# Fitting a minibinder to an HPt domain

How does a small protein cover a surface where oily and polar side chains sit side by side? This site on the HPt domain-containing protein of Moraxella atlantae mixes leucines and methionines, which favor burial, with asparagines and charged residues, which need partners once water is pushed aside.

Target sequence: MLTNRLSGIDTPNQNIQITTPSAIDANMLAELQDLLGEDFSPMMHNFLADLQQGIDDLRSAKATNNNTVGHDIAHRLKGASLNLGANTLAKQCHAMQMLCQSGYIGESDGTLDTLIAQAKQVRAQLLAVLAS

Starting minibinder, 64 residues: MMSRRFREILPFLDRLAREDFPEGERAAASGDEEAIDRAEEREPRRRLPLLRELVAELKAEEAQ

Predicted starting complex, target first:
Amino acid sequence: MLTNRLSGIDTPNQNIQITTPSAIDANMLAELQDLLGEDFSPMMHNFLADLQQGIDDLRSAKATNNNTVGHDIAHRLKGASLNLGANTLAKQCHAMQMLCQSGYIGESDGTLDTLIAQAKQVRAQLLAVLAS
Amino acid sequence: MMSRRFREILPFLDRLAREDFPEGERAAASGDEEAIDRAEEREPRRRLPLLRELVAELKAEEAQ
Repeated sequence: MLTNRLSGIDTPNQNIQITTPSAIDANMLAELQDLLGEDFSPMMHNFLADLQQGIDDLRSAKATNNNTVGHDIAHRLKGASLNLGANTLAKQCHAMQMLCQSGYIGESDGTLDTLIAQAKQVRAQLLAVLAS
Repeated sequence: MMSRRFREILPFLDRLAREDFPEGERAAASGDEEAIDRAEEREPRRRLPLLRELVAELKAEEAQ
């Protein structure tokens, strides 16, 4: 009960009724949309393009065992995620960054897969917002 | 559809994304997962006012 009660609201239920996971902090997105106005849509599309490019580059860095490049990409993706309030994605980028910092990009399959899965959730949420 | 504001805001966000994140680095060094989570929750809140200030400046320039 702990997580939903701390951030949710309408208890009537069964609590987990509003359990659609939010990959991005909804309050942060609302503030960004209000702040950016007509620039919101192109900014989100730019973020999504950067995110996809960063994932592709991480795959290449992993395939070539390049810890330095992997570290730098993960660091940048973490920062971009923090700019948007995509906190879970930022956490996965941090985990990837630390693996690379320690020299373990060749052993990052699980961490990279989790990062990619979370990035897909972020993309789905943003595309839904942009379509509405 | 690139506005003048878009051309100023994007580089600003890119710089923030590439900067060091000292609270997060200290938390990571501690190995404390809750400290890492807290730092990552706080940082977007710290960055938003900086972006708001930039947007306000750009809007003021447009009104002149």

All structures and outcomes here come from computation, with nothing measured at the bench. Each mutant is compared with the template, the best design so far. Target residues are marked as such, and all others belong to the binder.

## Arginine in place of Asp14, serine in place of Pro44

Are these swaps expected to enhance or reduce affinity?

Prediction: Enhance it. Asp14 has no steady partner, whereas Arg14 forms a salt bridge from helix 1 to target Asp50. In helix 3, Pro44 rests against target Met28, Leu82 and Gly85. Serine keeps the methionine contact and hydrogen-bonds to target Asn87 and the backbone of target Leu82. Either swap could explain the gain, and both enter the template.

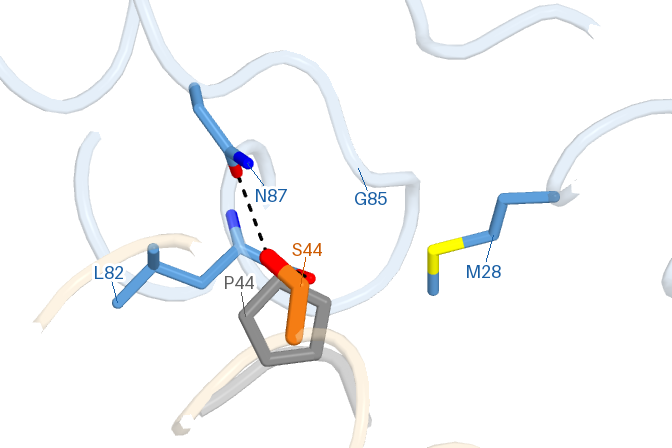
Serine in place of Pro44, with the old side chain gray, the new one orange, and target Met28, Leu82, Gly85 and Asn87 blue. Only one of the repeated predictions is pictured each time, with dashes for its possible hydrogen bonds; a bond that most other predictions lack is treated as absent in the text.

## Isoleucine in place of Leu16, leucine in place of Ala17

Does this pair disrupt association with the target?

Prediction: Yes, severely. In the template's helix 1, Leu16 touches target Asn83 and Ala17 nestles against target Gly79 and Ala80. Leucine may be too bulky for that close approach, but the mutant has no reliable modelled position to confirm this.

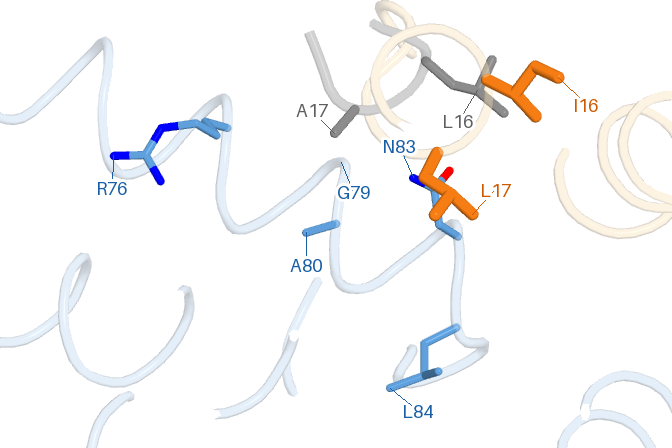
Isoleucine in place of Leu16 and leucine in place of Ala17, overlaid on the template's pose near target Gly79, Ala80 and Asn83.

## Leucine in place of Gly24, aspartate in place of Glu40

Is binding lower or higher after these swaps?

Prediction: Much lower. Leu24 adds contact from helix 2 to target Lys78 and His94. In helix 3, however, Glu40 reaches target Leu82, Asn87, Ala90 and Lys91, and the shorter aspartate keeps only the leucine. Glu33 also loses its salt bridge to target Lys91. Crowding at 24 or a poorly placed charge at 40 may be responsible.

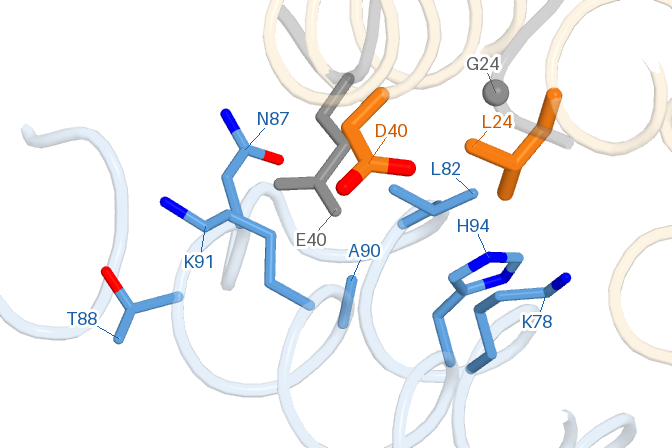
Leucine in place of Gly24 and aspartate in place of Glu40, near target Lys78, Leu82, Lys91 and His94.

## Arginine in place of Glu25, asparagine in place of Arg45, glutamine in place of Leu48

Should this mutant bind worse than the template?

Prediction: Yes, far worse. It cannot be placed with confidence, so only the old contacts offer clues. Glu25 grazes target His94, Arg45 pairs with target Asp25, and Leu48 lies against target Glu31 and Leu32. Removing a charge partner while making a hydrophobic contact polar is plausibly costly.

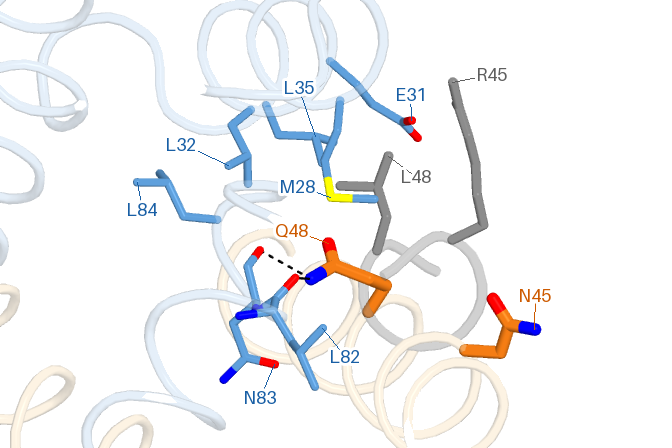
Asparagine in place of Arg45 and glutamine in place of Leu48, with target Met28, Glu31 and Leu32.

## Alanine in place of both Phe6 and Ser44

Would this mutant bind less well than the template?

Prediction: Yes, less well. Without the ring of Phe6, this helix 1 position no longer covers target Pro42 and Met43. Ala44 still touches target Met28 but loses both of serine's hydrogen bonds. Either loss could matter.

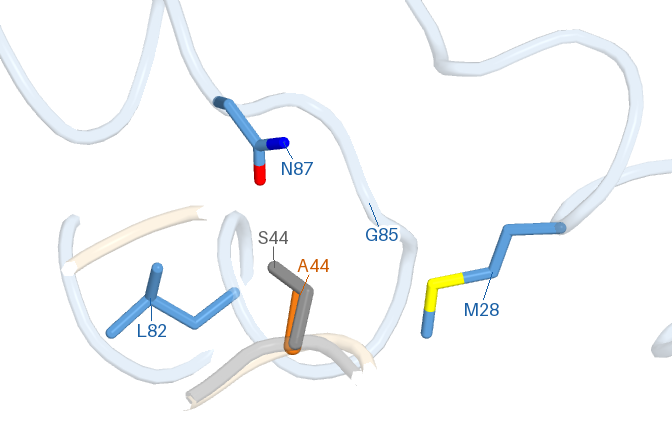
Alanine in place of Ser44, beside target Met28, Leu82 and Asn87.

## Tyrosine in place of Glu19, aspartate in place of Glu25

In what direction, if any, would these swaps move binding?

Prediction: Downward. Glu19, in a loop, brushes target His75, and Glu25 brushes target His94. Neither replacement finds a steady partner. Asp20 gains a hydrogen bond to target His75, but Phe21 leaves target Leu82 and two polar links to target Lys91 disappear, suggesting an indirect cost.

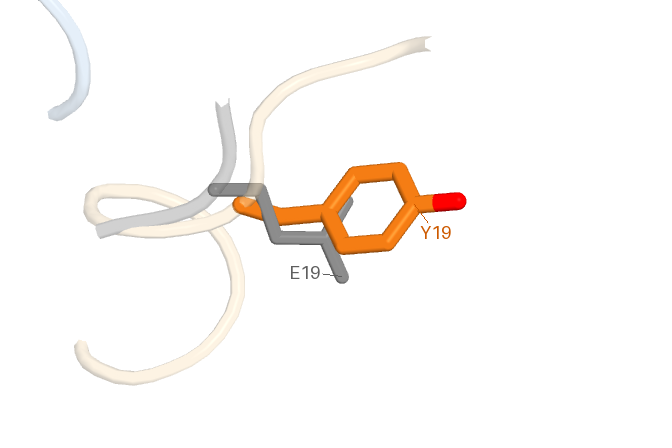
Tyrosine in place of Glu19, with no target residue near enough to draw.

## Isoleucine in place of both Leu10 and Leu13, valine in place of Leu16

Are these swaps expected to enhance or reduce affinity?

Prediction: Reduce it sharply. Both isoleucines still meet target Met43, while positions 13 and 16 fit less closely against target Asn83. Such modest changes hardly explain the drop. All three replacements branch next to the backbone, which may suit helix 1 less well than leucine does.

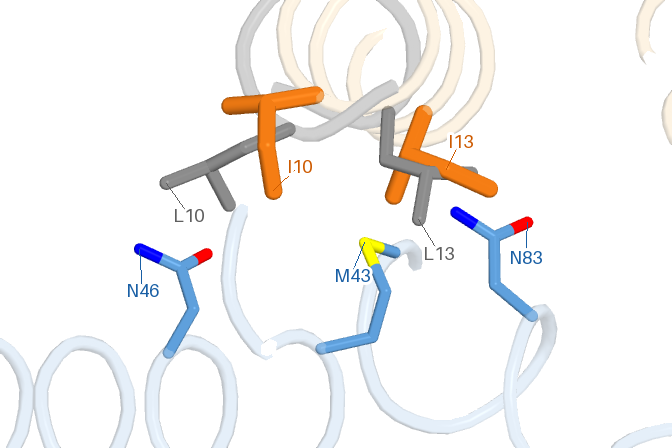
Isoleucine in place of Leu10 and Leu13, beside target Met43, Asn46 and Asn83.

## Asparagine in place of Asp20, glutamate in place of Leu51

Does this pair disrupt association?

Prediction: Yes, badly, and no dependable bound arrangement emerges. In the template, loop residue Asp20 only skims target His75, while Leu51 in helix 3 presses on target Leu35. Putting a charge against that oily side chain is the likelier culprit.

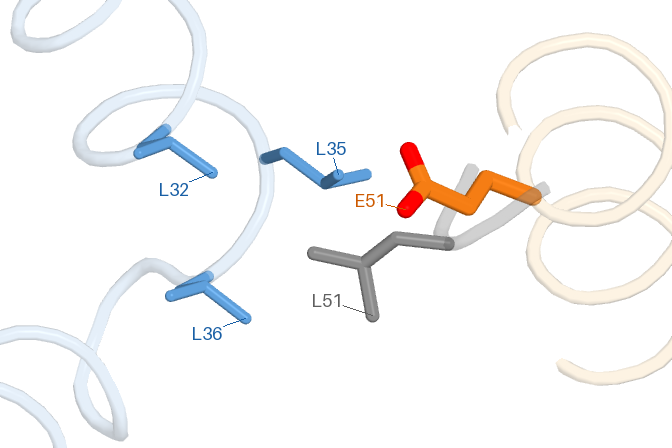
Glutamate in place of Leu51, overlaid on the template's pose near target Leu32, Leu35 and Leu36.

## Methionine in place of Asp20, asparagine in place of Glu41

Is binding lower or higher with these swaps?

Prediction: Far lower, with the binder's position left uncertain. Asp20 and Glu41 make only glancing contact with target His75 and Asn87, respectively, so the old contacts do not explain the loss.

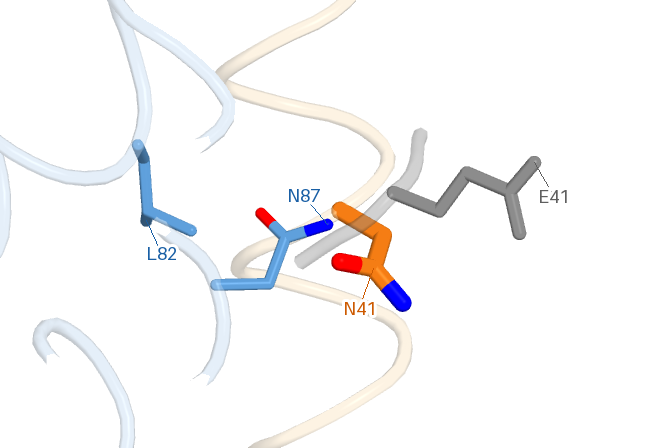
Asparagine in place of Glu41, with target Leu82 and Asn87.

## Alanine in place of both Glu40 and Glu41

Should this mutant bind worse than the template?

Prediction: No, it should bind better. Of glutamate's partners, Ala40 keeps only target Asn87, which position 41 still grazes. Phe21 gains contact with target Lys78, while Ser44 loses its hydrogen bond to target Leu82. Alanine favors helices and may spare the cost of stripping water from a carboxylate. Both swaps join the template.

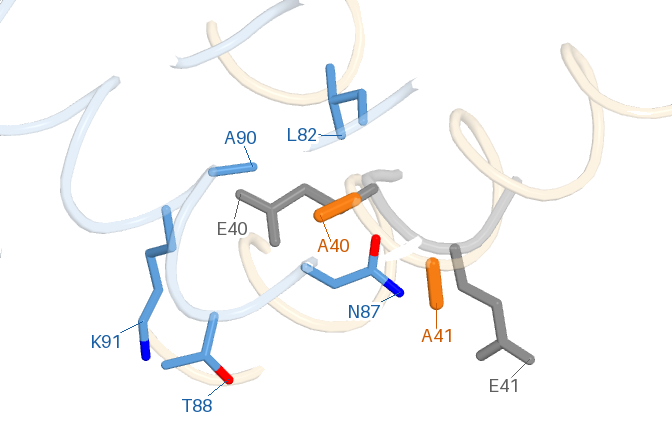
Alanine in place of Glu40 and Glu41, near target Leu82, Asn87 and Lys91.

## Threonine in place of Arg5, tyrosine in place of Leu16

Would this mutant bind less well than the template?

Prediction: Yes, much less well. Short, neutral threonine cannot reproduce the salt bridge from Arg5 to target Asp39. Tyr16 only skims target Gly79 and Asn83, whereas leucine sits against the asparagine, and Ile9 loses target Leu36. Together these changes probably loosen helix 1's hold.

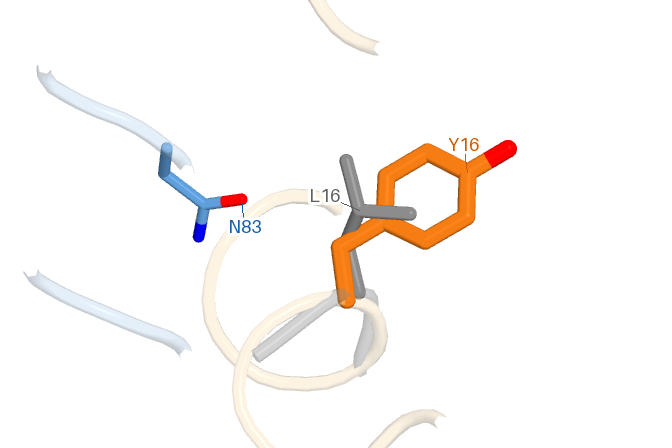
Tyrosine in place of Leu16, beside target Asn83.

## Glutamine in place of Ala40, leucine in place of Val55

Which way, if any, would this pair move binding?

Prediction: Steeply downward. Gln40 trades target Asn87 for target Leu82, Ala90 and Lys91, while Leu55 meets target Leu35 as valine does. Elsewhere, Leu16 loses target Asn83 and Phe21 loses target Lys78. Extra bulk at either position may shift how the binder sits.

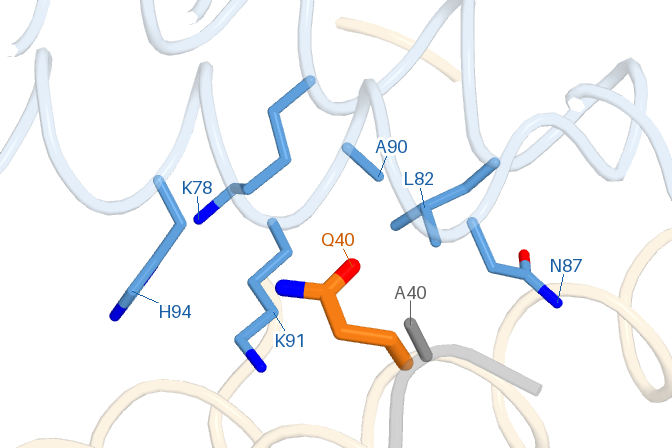
Glutamine in place of Ala40, near target Leu82, Asn87, Ala90 and Lys91.

## Asparagine in place of Ser3, tyrosine in place of Phe6, valine in place of Ser44

Is this trio expected to enhance or reduce affinity?

Prediction: Reduce it greatly. Tyr6 keeps the ring's contacts and adds a hydrogen bond to target Asn46. But Asn3 loses the bond to target Asp39, Val44 loses the one to target Asn87, and Arg45 parts from target Asp25. The polar losses appear to outweigh the gain.

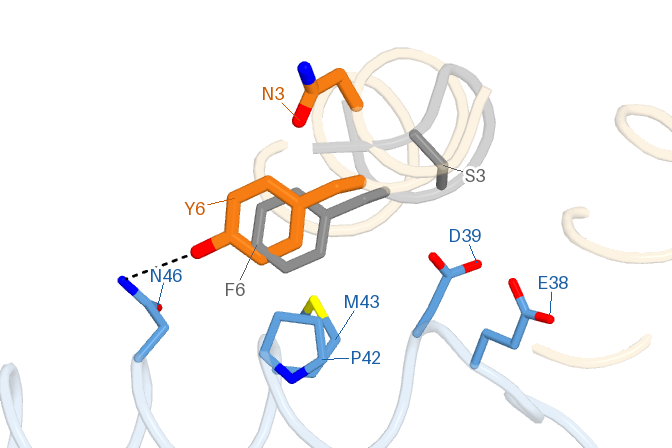
Asparagine in place of Ser3 and tyrosine in place of Phe6, near target Asp39, Pro42, Met43 and Asn46.

## Aspartate in place of Ala40, serine in place of Arg47

Do these swaps disrupt association?

Prediction: Yes, strongly. Arg47 stretches from helix 3 along target Leu82, hydrogen-bonding to target Asn83 and the backbone of target Gly79. Serine reaches only the asparagine. Asp40 has no steady partner, and Phe21 loses target Lys78 and Leu82. Both the lost reach and the added acid may contribute.

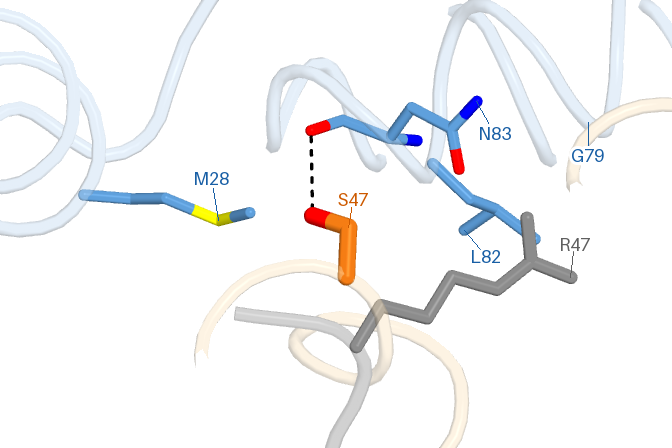
Serine in place of Arg47, with target Gly79, Leu82 and Asn83.

## Serine in place of Glu25, isoleucine in place of Ser44

Is binding lower or higher after this pair?

Prediction: Lower. Position 25 grazes target His94 either way. Ile44 spreads over target Met28, Leu82, Gly85 and Asn87 but has no hydroxyl to bond with the asparagine. Nearby, Arg45 loses target Asp25 and Leu48 loses target Leu32, hinting that the bulk disturbs helix 3's fit.

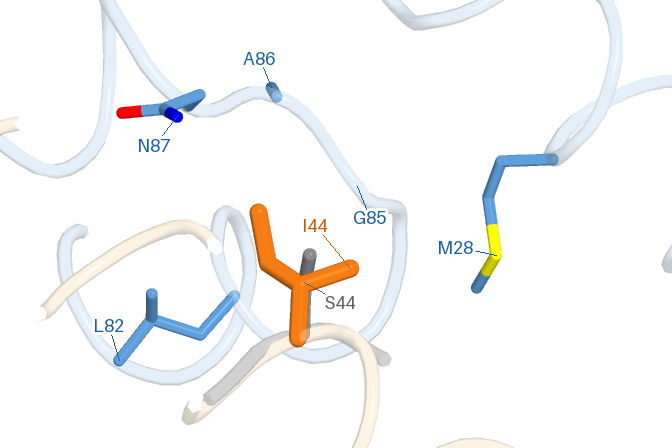
Isoleucine in place of Ser44, beside target Met28, Leu82, Gly85 and Asn87.

## Threonine in place of Asp20, glutamate in place of Ala40, arginine in place of Lys59

Should this mutant bind worse than the template?

Prediction: Yes, worse. Thr20 stays in faint contact with target His75, and Arg59 gains a hydrogen bond to the backbone of target Leu35. Glu40 exchanges target Asn87 for target Leu82. As in the Gln40 mutant, Leu16 and Phe21 each lose a contact, which casts suspicion on a long side chain at 40.

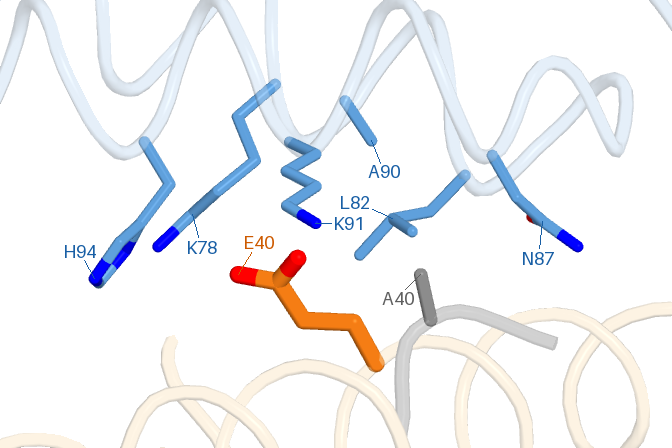
Glutamate in place of Ala40, near target Lys78, Leu82 and Asn87.

## Glycine in place of Ala40, alanine in place of Pro49, arginine in place of Glu61

Would this mutant bind less well than the template?

Prediction: No, it would bind better. Gly40 only brushes target Leu82 and Asn87, and Ser44 regains its hydrogen bond to the target backbone, though some packing is lost. Positions 49 and 61 have no steady target contact before or after. The contacts explain little, but removing a proline may steady helix 3. All three swaps are kept.

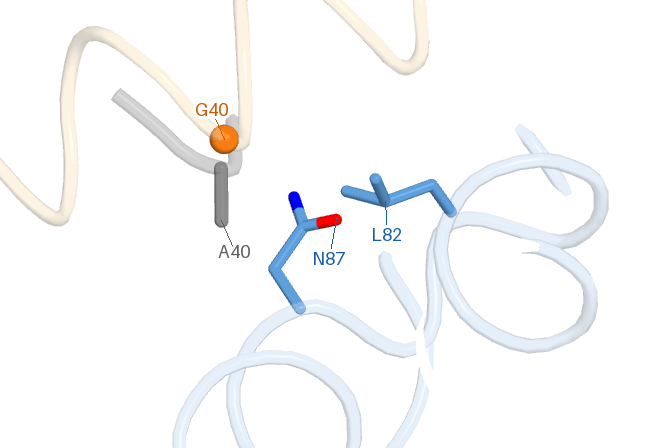
Glycine in place of Ala40, beside target Leu82 and Asn87.

## What this target wants

The best design carries Arg14, Gly40, Ala41, Ser44, Ala49 and Arg61, and is predicted to bind far better than the start.

Final sequence: MMSRRFREILPFLRRLAREDFPEGERAAASGDEEAIDRAGARESRRRLALLRELVAELKAREAQ

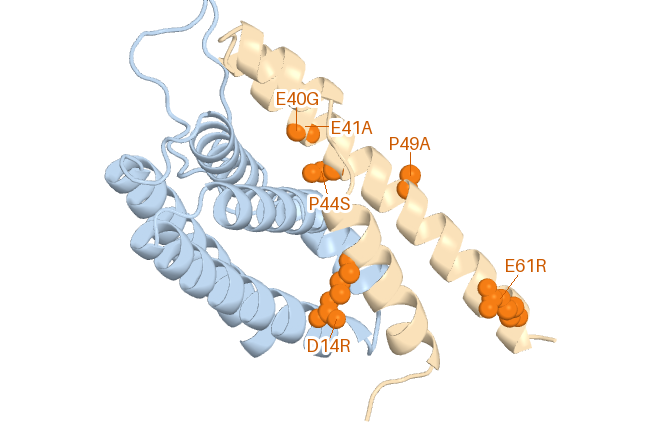
The final complex, with the target pale blue, the binder pale orange, and side chains that differ from the start as orange spheres.

No swap appears alone, so lessons about single positions are inferences. The predictions favor two hydrophobic patches: Phe6, Ile9, Leu10 and Leu13 around target Met43, and Leu48, Leu51 and Val55 along target Leu32 and Leu35. Small Ala17 suits the close approach to target Gly79 and Ala80.

They also favor polar groups with definite partners: Ser3 with target Asp39, Arg14 with target Asp50, Arg45 with target Asp25, Arg47 with target Gly79 and Asn83, and Glu33 and Asp37 with target Lys91. At 44, designs with serine bonded to target Asn87 outrank those with proline, alanine, valine or isoleucine. At 40, designs with alanine or glycine come out ahead, even though longer side chains can touch more of the target.

The predictions argue against bulk at 17, bulk or negative charge at 40, polar replacements at 48 and 51, shortening the interface arginines, and trading helix 1's leucines for isoleucine and valine.